# Fitting a minibinder to a Uma2 family endonuclease

A protein surface that mixes charged, polar and hydrophobic side chains poses a problem of compensation. Covering its hydrophobic groups is favorable, but nearby polar groups lose their water at the same time and need new partners. The site considered here, on a Uma2 family endonuclease (restriction endonuclease fold) from Cytophagia, presented such a mixture across helices, strands and loops.

Target sequence: MKTLTIDRSKEWTVDDFLQLEESSTPCELINGELVMSPAPTPFHQNVSSNLNDFLKAEARKSGGIVFFAPIDLYIDRKNVFQPDLVFISAEKKNIITERGIEGIPDLVVEIISPSNIFTDRNRKKRVYQQIGVREYWIVDPANHTLEIYRHDQADADIPHLHVAKEGEVSSTVLTNLKFNLKEIFTFLD

Starting minibinder, 63 residues: VEQIHPYIYENEDGEYYIQVNVRVRDENGKAKEYQFYFMPDGKGVIIFYYDDDDELIIETVQL

This is the structural model for those sequences.
Amino acid sequence: MKTLTIDRSKEWTVDDFLQLEESSTPCELINGELVMSPAPTPFHQNVSSNLNDFLKAEARKSGGIVFFAPIDLYIDRKNVFQPDLVFISAEKKNIITERGIEGIPDLVVEIISPSNIFTDRNRKKRVYQQIGVREYWIVDPANHTLEIYRHDQADADIPHLHVAKEGEVSSTVLTNLKFNLKEIFTFLD
Amino acid sequence: VEQIHPYIYENEDGEYYIQVNVRVRDENGKAKEYQFYFMPDGKGVIIFYYDDDDELIIETVQL
Repeated sequence: MKTLTIDRSKEWTVDDFLQLEESSTPCELINGELVMSPAPTPFHQNVSSNLNDFLKAEARKSGGIVFFAPIDLYIDRKNVFQPDLVFISAEKKNIITERGIEGIPDLVVEIISPSNIFTDRNRKKRVYQQIGVREYWIVDPANHTLEIYRHDQADADIPHLHVAKEGEVSSTVLTNLKFNLKEIFTFLD
Repeated sequence: VEQIHPYIYENEDGEYYIQVNVRVRDENGKAKEYQFYFMPDGKGVIIFYYDDDDELIIETVQL
């Protein structure tokens, strides 16, 4: 099933989005477009869970915190995202509010599903880069890849790290984080 | 051309489609990414990229 577009004749705002938050179907606001996402597959969920274990273990050592979807990230008037995983350092905890995250997290992870490939690789990547998210991770369960884009890269379109199938993954934001990529793609073994 | 990254996906009908991300540098050394989506029926390709003003450009090429 492809991504559904509800109303392209209208530019959506946070105020419009908040009127829809009680909907049963999760949605995001991306550059004024309302985008709805189906529930993740068990494999997608398992990748998220494995990665969360690694991120959370390292975040706790520095007093930071990791959230996983569903959670709203309020970026600006036209952008409310639901990242799969997000890390917030201890120094930035004030961006955590009762309705979600209102500010710029240190690290964001999007785990690709068939319905959101273009969005995660393009629209969200540009928004995360523009607002200064220090590391943006794109994880692709279908192809067993992981890419990391850093805010301070000279070349925004070239990933700082690209690992396929297996290989060491590390972070400049969670400096002690280290794992082999294959560990997050283990499923039903 | 600095990087070429192919990605293979399967739709609900069991058909494979290919996305190819191509990263190149212009004469000023600035890197750009172009995404090519090849249709399963072989009839076309959709090209996505952001221009210098960060505006999304979508071009469809019939084959």

No experiment stands behind these structures or binding outcomes; all are computed predictions. In each trial, a script mutated the running best, and the variant was compared with that design. Mutations always refer to the binder.

## Strands 1 and 4 of the binder

Trial 1 made the mutation Y7H in strand 1. Benchmarked against the starting design, the variant ranked lower for predicted binding. Histidine offered a smaller, more polar ring than tyrosine, but neither design could be placed reliably on the target, so no particular contact could account for the loss.

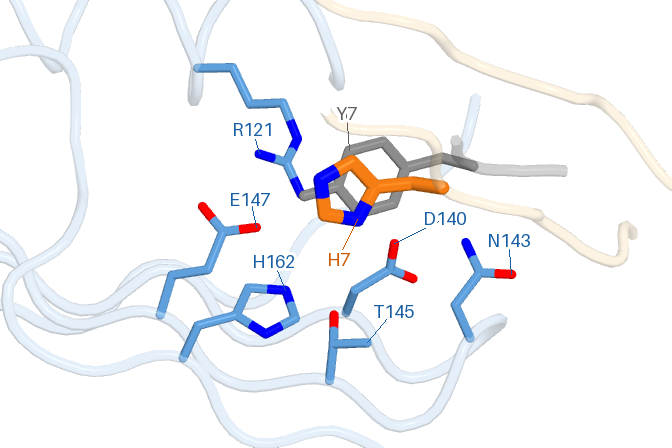
Y7H, with the old side chain in gray, the new one in orange, and target residues R121, D140, N143, T145, E147 and H162 in blue. The close-ups each come from a single predicted structure, whose polar contacts are dashed; the text follows the consensus of the predictions, so the two can differ.

Trial 2 tested Y7F. With this mutation, the binder was expected to hold the target less strongly. Phenylalanine kept the ring and removed only the hydroxyl, which suggested a role for that group, although the binding geometry was still too uncertain to identify a partner. Y7 was retained.

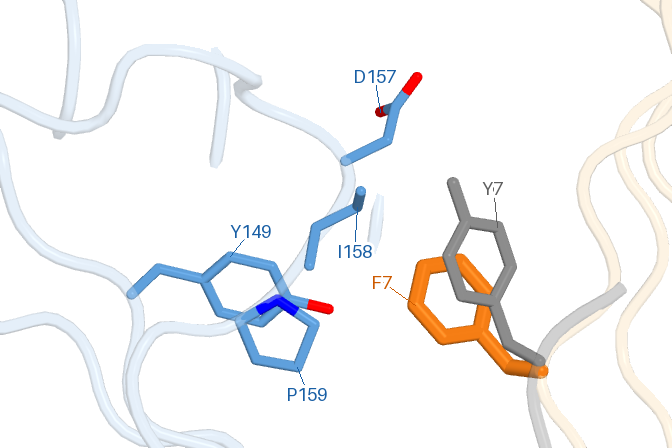
Y7F, with the old binder laid onto the new pose, near target Y149, D157, I158 and P159.

Trial 3 introduced Y50L in strand 4. As far as predicted binding went, the mutation was detrimental. A branched aliphatic side chain replaced an aromatic one capable of hydrogen bonding, but there was again no dependable model of the complex to explain the result. The starting design remained the running best.

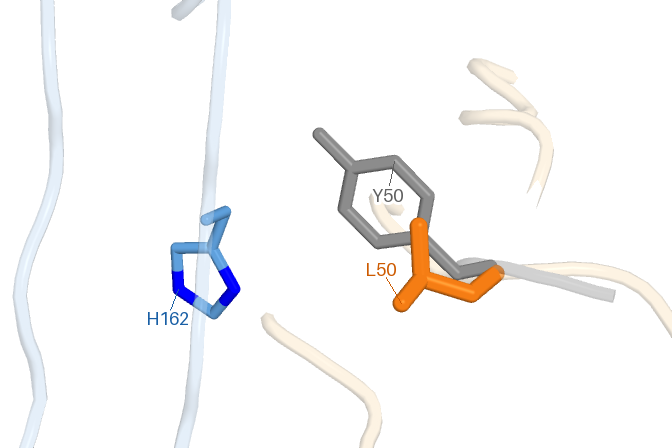
Y50L, with the old binder laid onto the new pose, near target H162.

Trial 4 made E2D in strand 1. Predicted binding rose, and the variant became the running best. The binder now took up a well-defined position, in which D2 only grazed target I158. The mutation preserved the negative charge and removed a methylene group, and so slight a contact did not explain the gain.

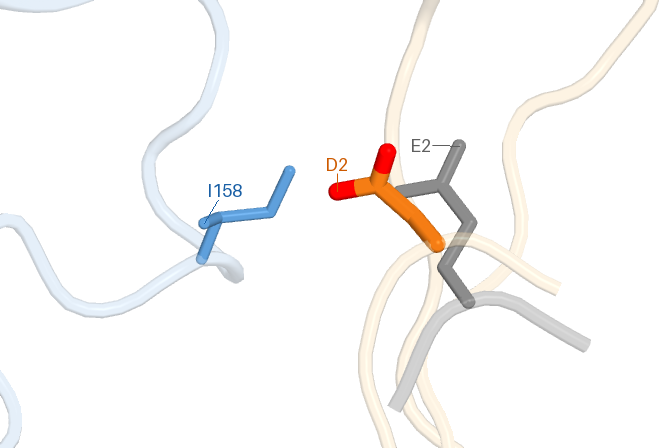
E2D beside target I158.

## The target loops around D140 and D155

Trial 5 tested Y9Q in strand 1. The change hurt predicted binding severely and was discarded. In the running best, Y9 lay against target I117, D140 and A142 and formed hydrogen bonds to target R121 and D140. With glutamine, the binder could no longer be placed reliably. An amide can also form hydrogen bonds, but it probably could not reproduce the reach and broad packing surface of tyrosine.

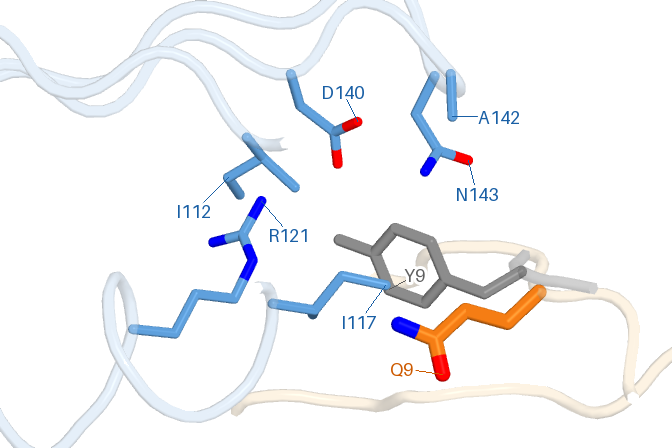
Y9Q, with the variant laid onto the earlier pose, among target I112, I117, R121, D140, A142 and N143.

Trial 6 introduced R25S in strand 2. Set against the running best, the variant ranked far lower for computed binding. R25 had formed a salt bridge with target D155, whereas the variant had no well-defined binding geometry. Serine is short and uncharged, so loss of the ion pair was a plausible cause. R25 stayed.

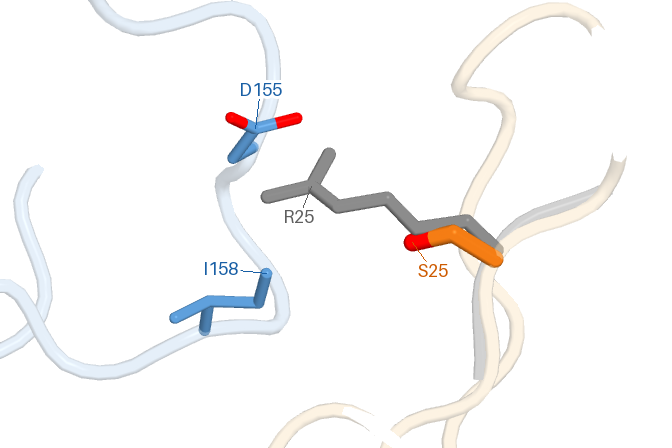
R25S, with the variant laid onto the earlier pose, near target D155 and I158.

Trial 7 made R23Y on the same strand. So mutated, the binder was predicted to bind much more strongly, and it became the running best. R23 had formed a salt bridge with target E147, hydrogen-bonded to target Y149 and the backbone of D157, and rested on P159. It had also held its positive charge close to that of target K125.

Y23 kept the hydrogen bond to Y149 and packed along the target loop at D157, I158 and P159. Elsewhere, binder Q3 gained a hydrogen bond to the backbone of target P159, while binder E33 lost its contact with target D157. Relief of charge repulsion and a better fit to the loop apparently outweighed the lost polar interactions. A salt bridge must therefore be judged together with the charges around it.

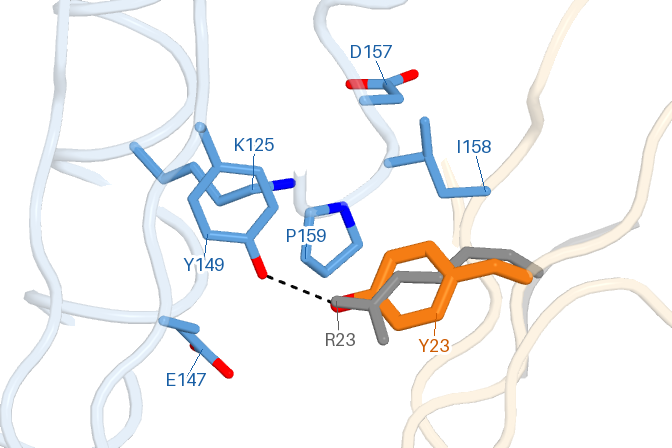
R23Y among target K125, E147, Y149, D157, I158 and P159.

Trial 8 combined Y9F in strand 1 with D54G in strand 5. For predicted binding, the pair was strongly detrimental, and neither mutation was kept. F9 still touched target I117 but lost the packing against D140 and A142 and the hydrogen bonds to R121 and D140. D54 had formed a salt bridge with target R126 and a hydrogen bond to target Q130, whereas G54 offered only a backbone hydrogen bond to R126. A new contact between binder Y37 and target F118 evidently did not compensate. Both mutations removed polar interactions, so the loss could not be assigned to either alone.

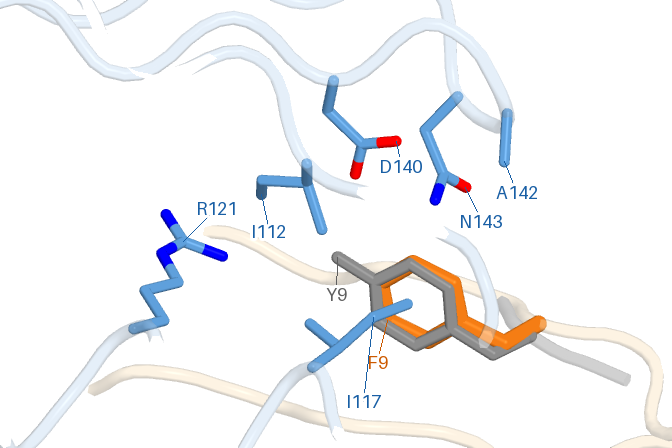
Y9F among target I112, I117, R121, D140, A142 and N143.

## The target's helical surface from F118 to R126

Trial 9 paired D2E in strand 1 with F48V in strand 4. Modelled binding rose, and both mutations were carried forward. The restored glutamate packed against target I158, which aspartate had only brushed. V48 lay against target F118, as F48 had, and binder Y50 gained a hydrogen bond to the backbone of target N122. Valine suits β-strands, and its smaller size may have let this strand settle against the helix. Neither mutation was isolated in this background, however, and trial 4 had favored aspartate at position 2 in an earlier one.

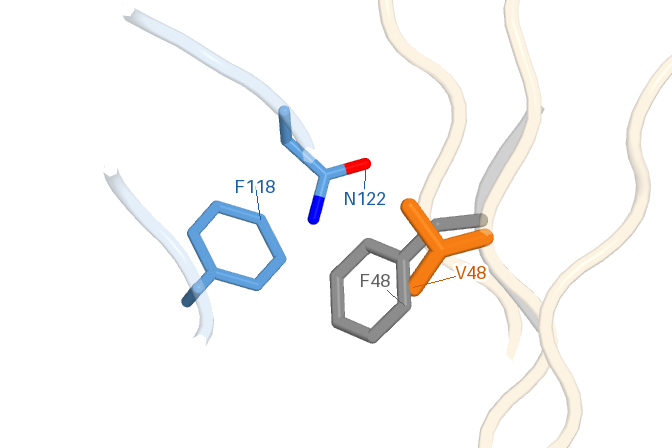
F48V beside target F118 and N122.

Trial 10 tested Y50F. The change was roughly neutral for predicted binding, and Y50 was retained. Tyrosine had hydrogen-bonded to the backbone of target N122 and leaned on target R126, while phenylalanine packed against both residues. The hydrogen bond seemed to bring little net benefit, as can happen when water is an equally good partner.

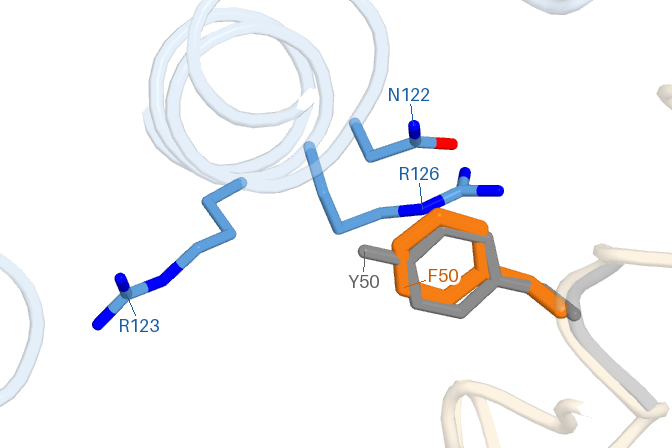
Y50F beside target N122, R123 and R126.

## Binder strand 1 and the target's charged side chains

Trial 11 introduced Y7S. Compared with the running best, the variant ranked lower for predicted binding and was set aside. Y7 had packed against target R121, N143 and T145 and hydrogen-bonded to target E147 and H162. S7 made only glancing contact with R121, D140 and N143. Binder Y9 gained packing against target I112, and binder Q3 lost its packing against target I158. Serine retained a hydroxyl, but presumably held it too close to the backbone to reach tyrosine's partners.

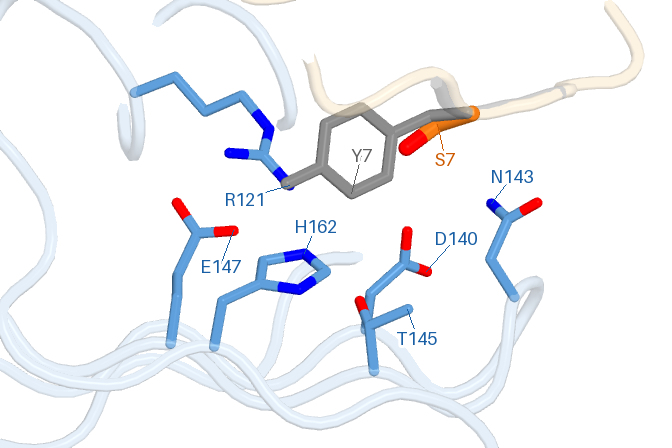
Y7S among target R121, D140, N143, T145, E147 and H162.

Trial 12 made N11D in strand 1. The mutated binder was expected to bind about as strongly as the running best, which stayed in place. Neither side chain made a lasting contact with the target, consistent with tolerance of the added charge. Binder Q35 lost its hydrogen bond to the backbone of target R121 without evident cost.

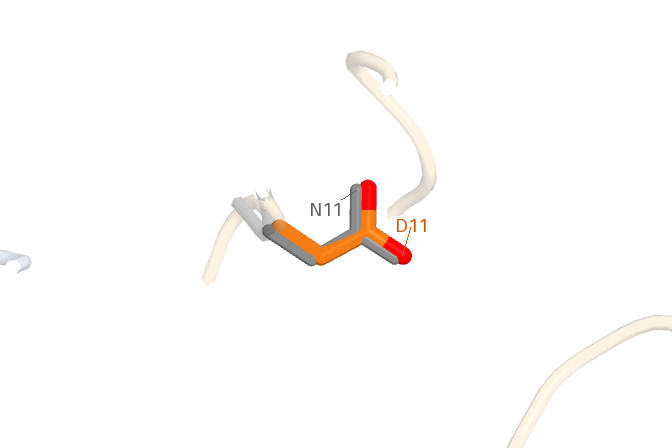
N11D, with no target residue close enough to be drawn.

Trial 13 tested Y50A. In terms of computed binding, the mutation was about neutral, and it was not adopted. Alanine gave up the contacts with target N122 and R126, and binder D54 exchanged its salt bridge with R126 for a backbone hydrogen bond. Even the ring at position 50 thus appeared dispensable in this background. The contacts did not explain why leucine had been unfavorable in the starting design.

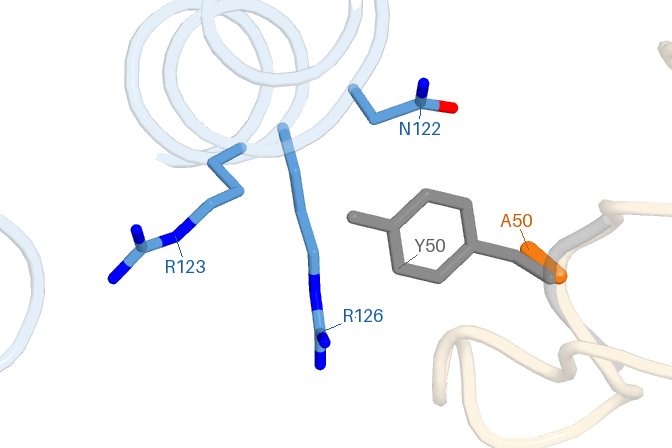
Y50A beside target N122, R123 and R126.

Trial 14 introduced E33W in strand 3. Predicted binding dropped, and E33 was kept. The glutamate had formed a salt bridge with target K125. Tryptophan instead lay against target N122 and D157, and binder Q3 lost its packing against target I158. A large ring on these polar residues was probably a poor exchange for a charge that complemented the lysine.

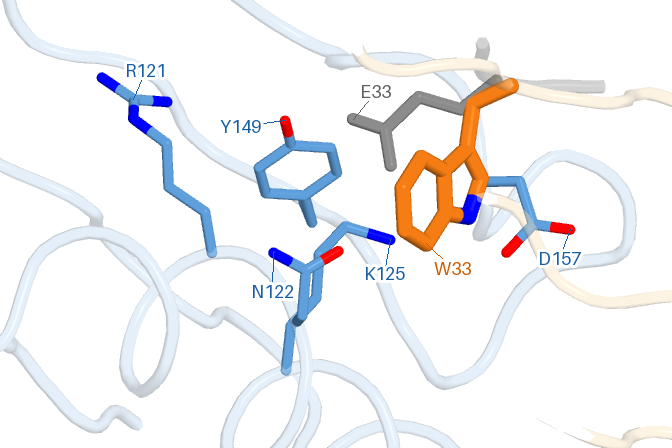
E33W among target R121, N122, K125, Y149 and D157.

Trial 15 made Y7E. The change hurt modelled binding greatly and was rejected. Of tyrosine's contacts, glutamate kept only the packing against target N143, and it brought a negative charge close to target D140. As with serine, binder Y9 gained contact with target I112 and binder Q3 lost contact with target I158. Repulsion, added to the loss of the ring and its hydrogen bonds, may explain why this penalty was larger than that of Y7S.

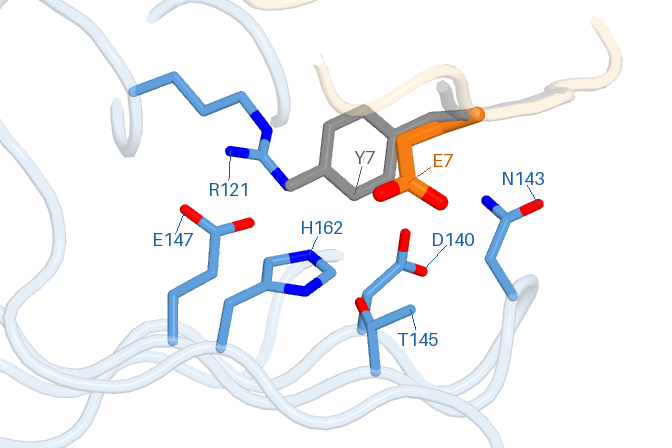
Y7E among target R121, D140, N143, T145, E147 and H162.

## The interface as a whole

The best design overall came from trial 9. It ranked far above the start for predicted binding and had a confidently modelled interface. Because position 2 had returned to glutamate, it differed from the start only by R23Y and F48V.

Final sequence: VEQIHPYIYENEDGEYYIQVNVYVRDENGKAKEYQFYFMPDGKGVIIVYYDDDDELIIETVQL

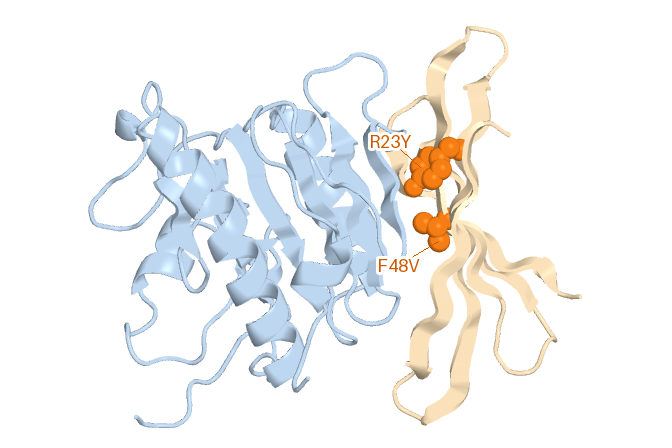
The final complex, with the target in pale blue, the binder in pale orange, and the side chains changed by R23Y and F48V as orange spheres.

The predictions favored tyrosines that both packed and formed hydrogen bonds: binder Y7 toward target E147 and H162, Y9 toward target R121 and D140, and Y23 toward target Y149 and the loop from D157 to P159. They also favored complementary charges, with binder R25 opposite target D155 and binder E33 opposite target K125. Hydrophobic V48 and L56 covered target F118, although their individual contributions were not established. Positions 11 and 50 tolerated the substitutions tried in the final background, and position 2 showed no consistent preference between the acidic residues.

By the same predictions, a binder for this site should avoid replacing the tyrosines at 7 and 9, even with smaller polar residues, and should not give up the charges at 25 and 33. It should also avoid placing a positive charge beside target K125 or a negative one beside target D140.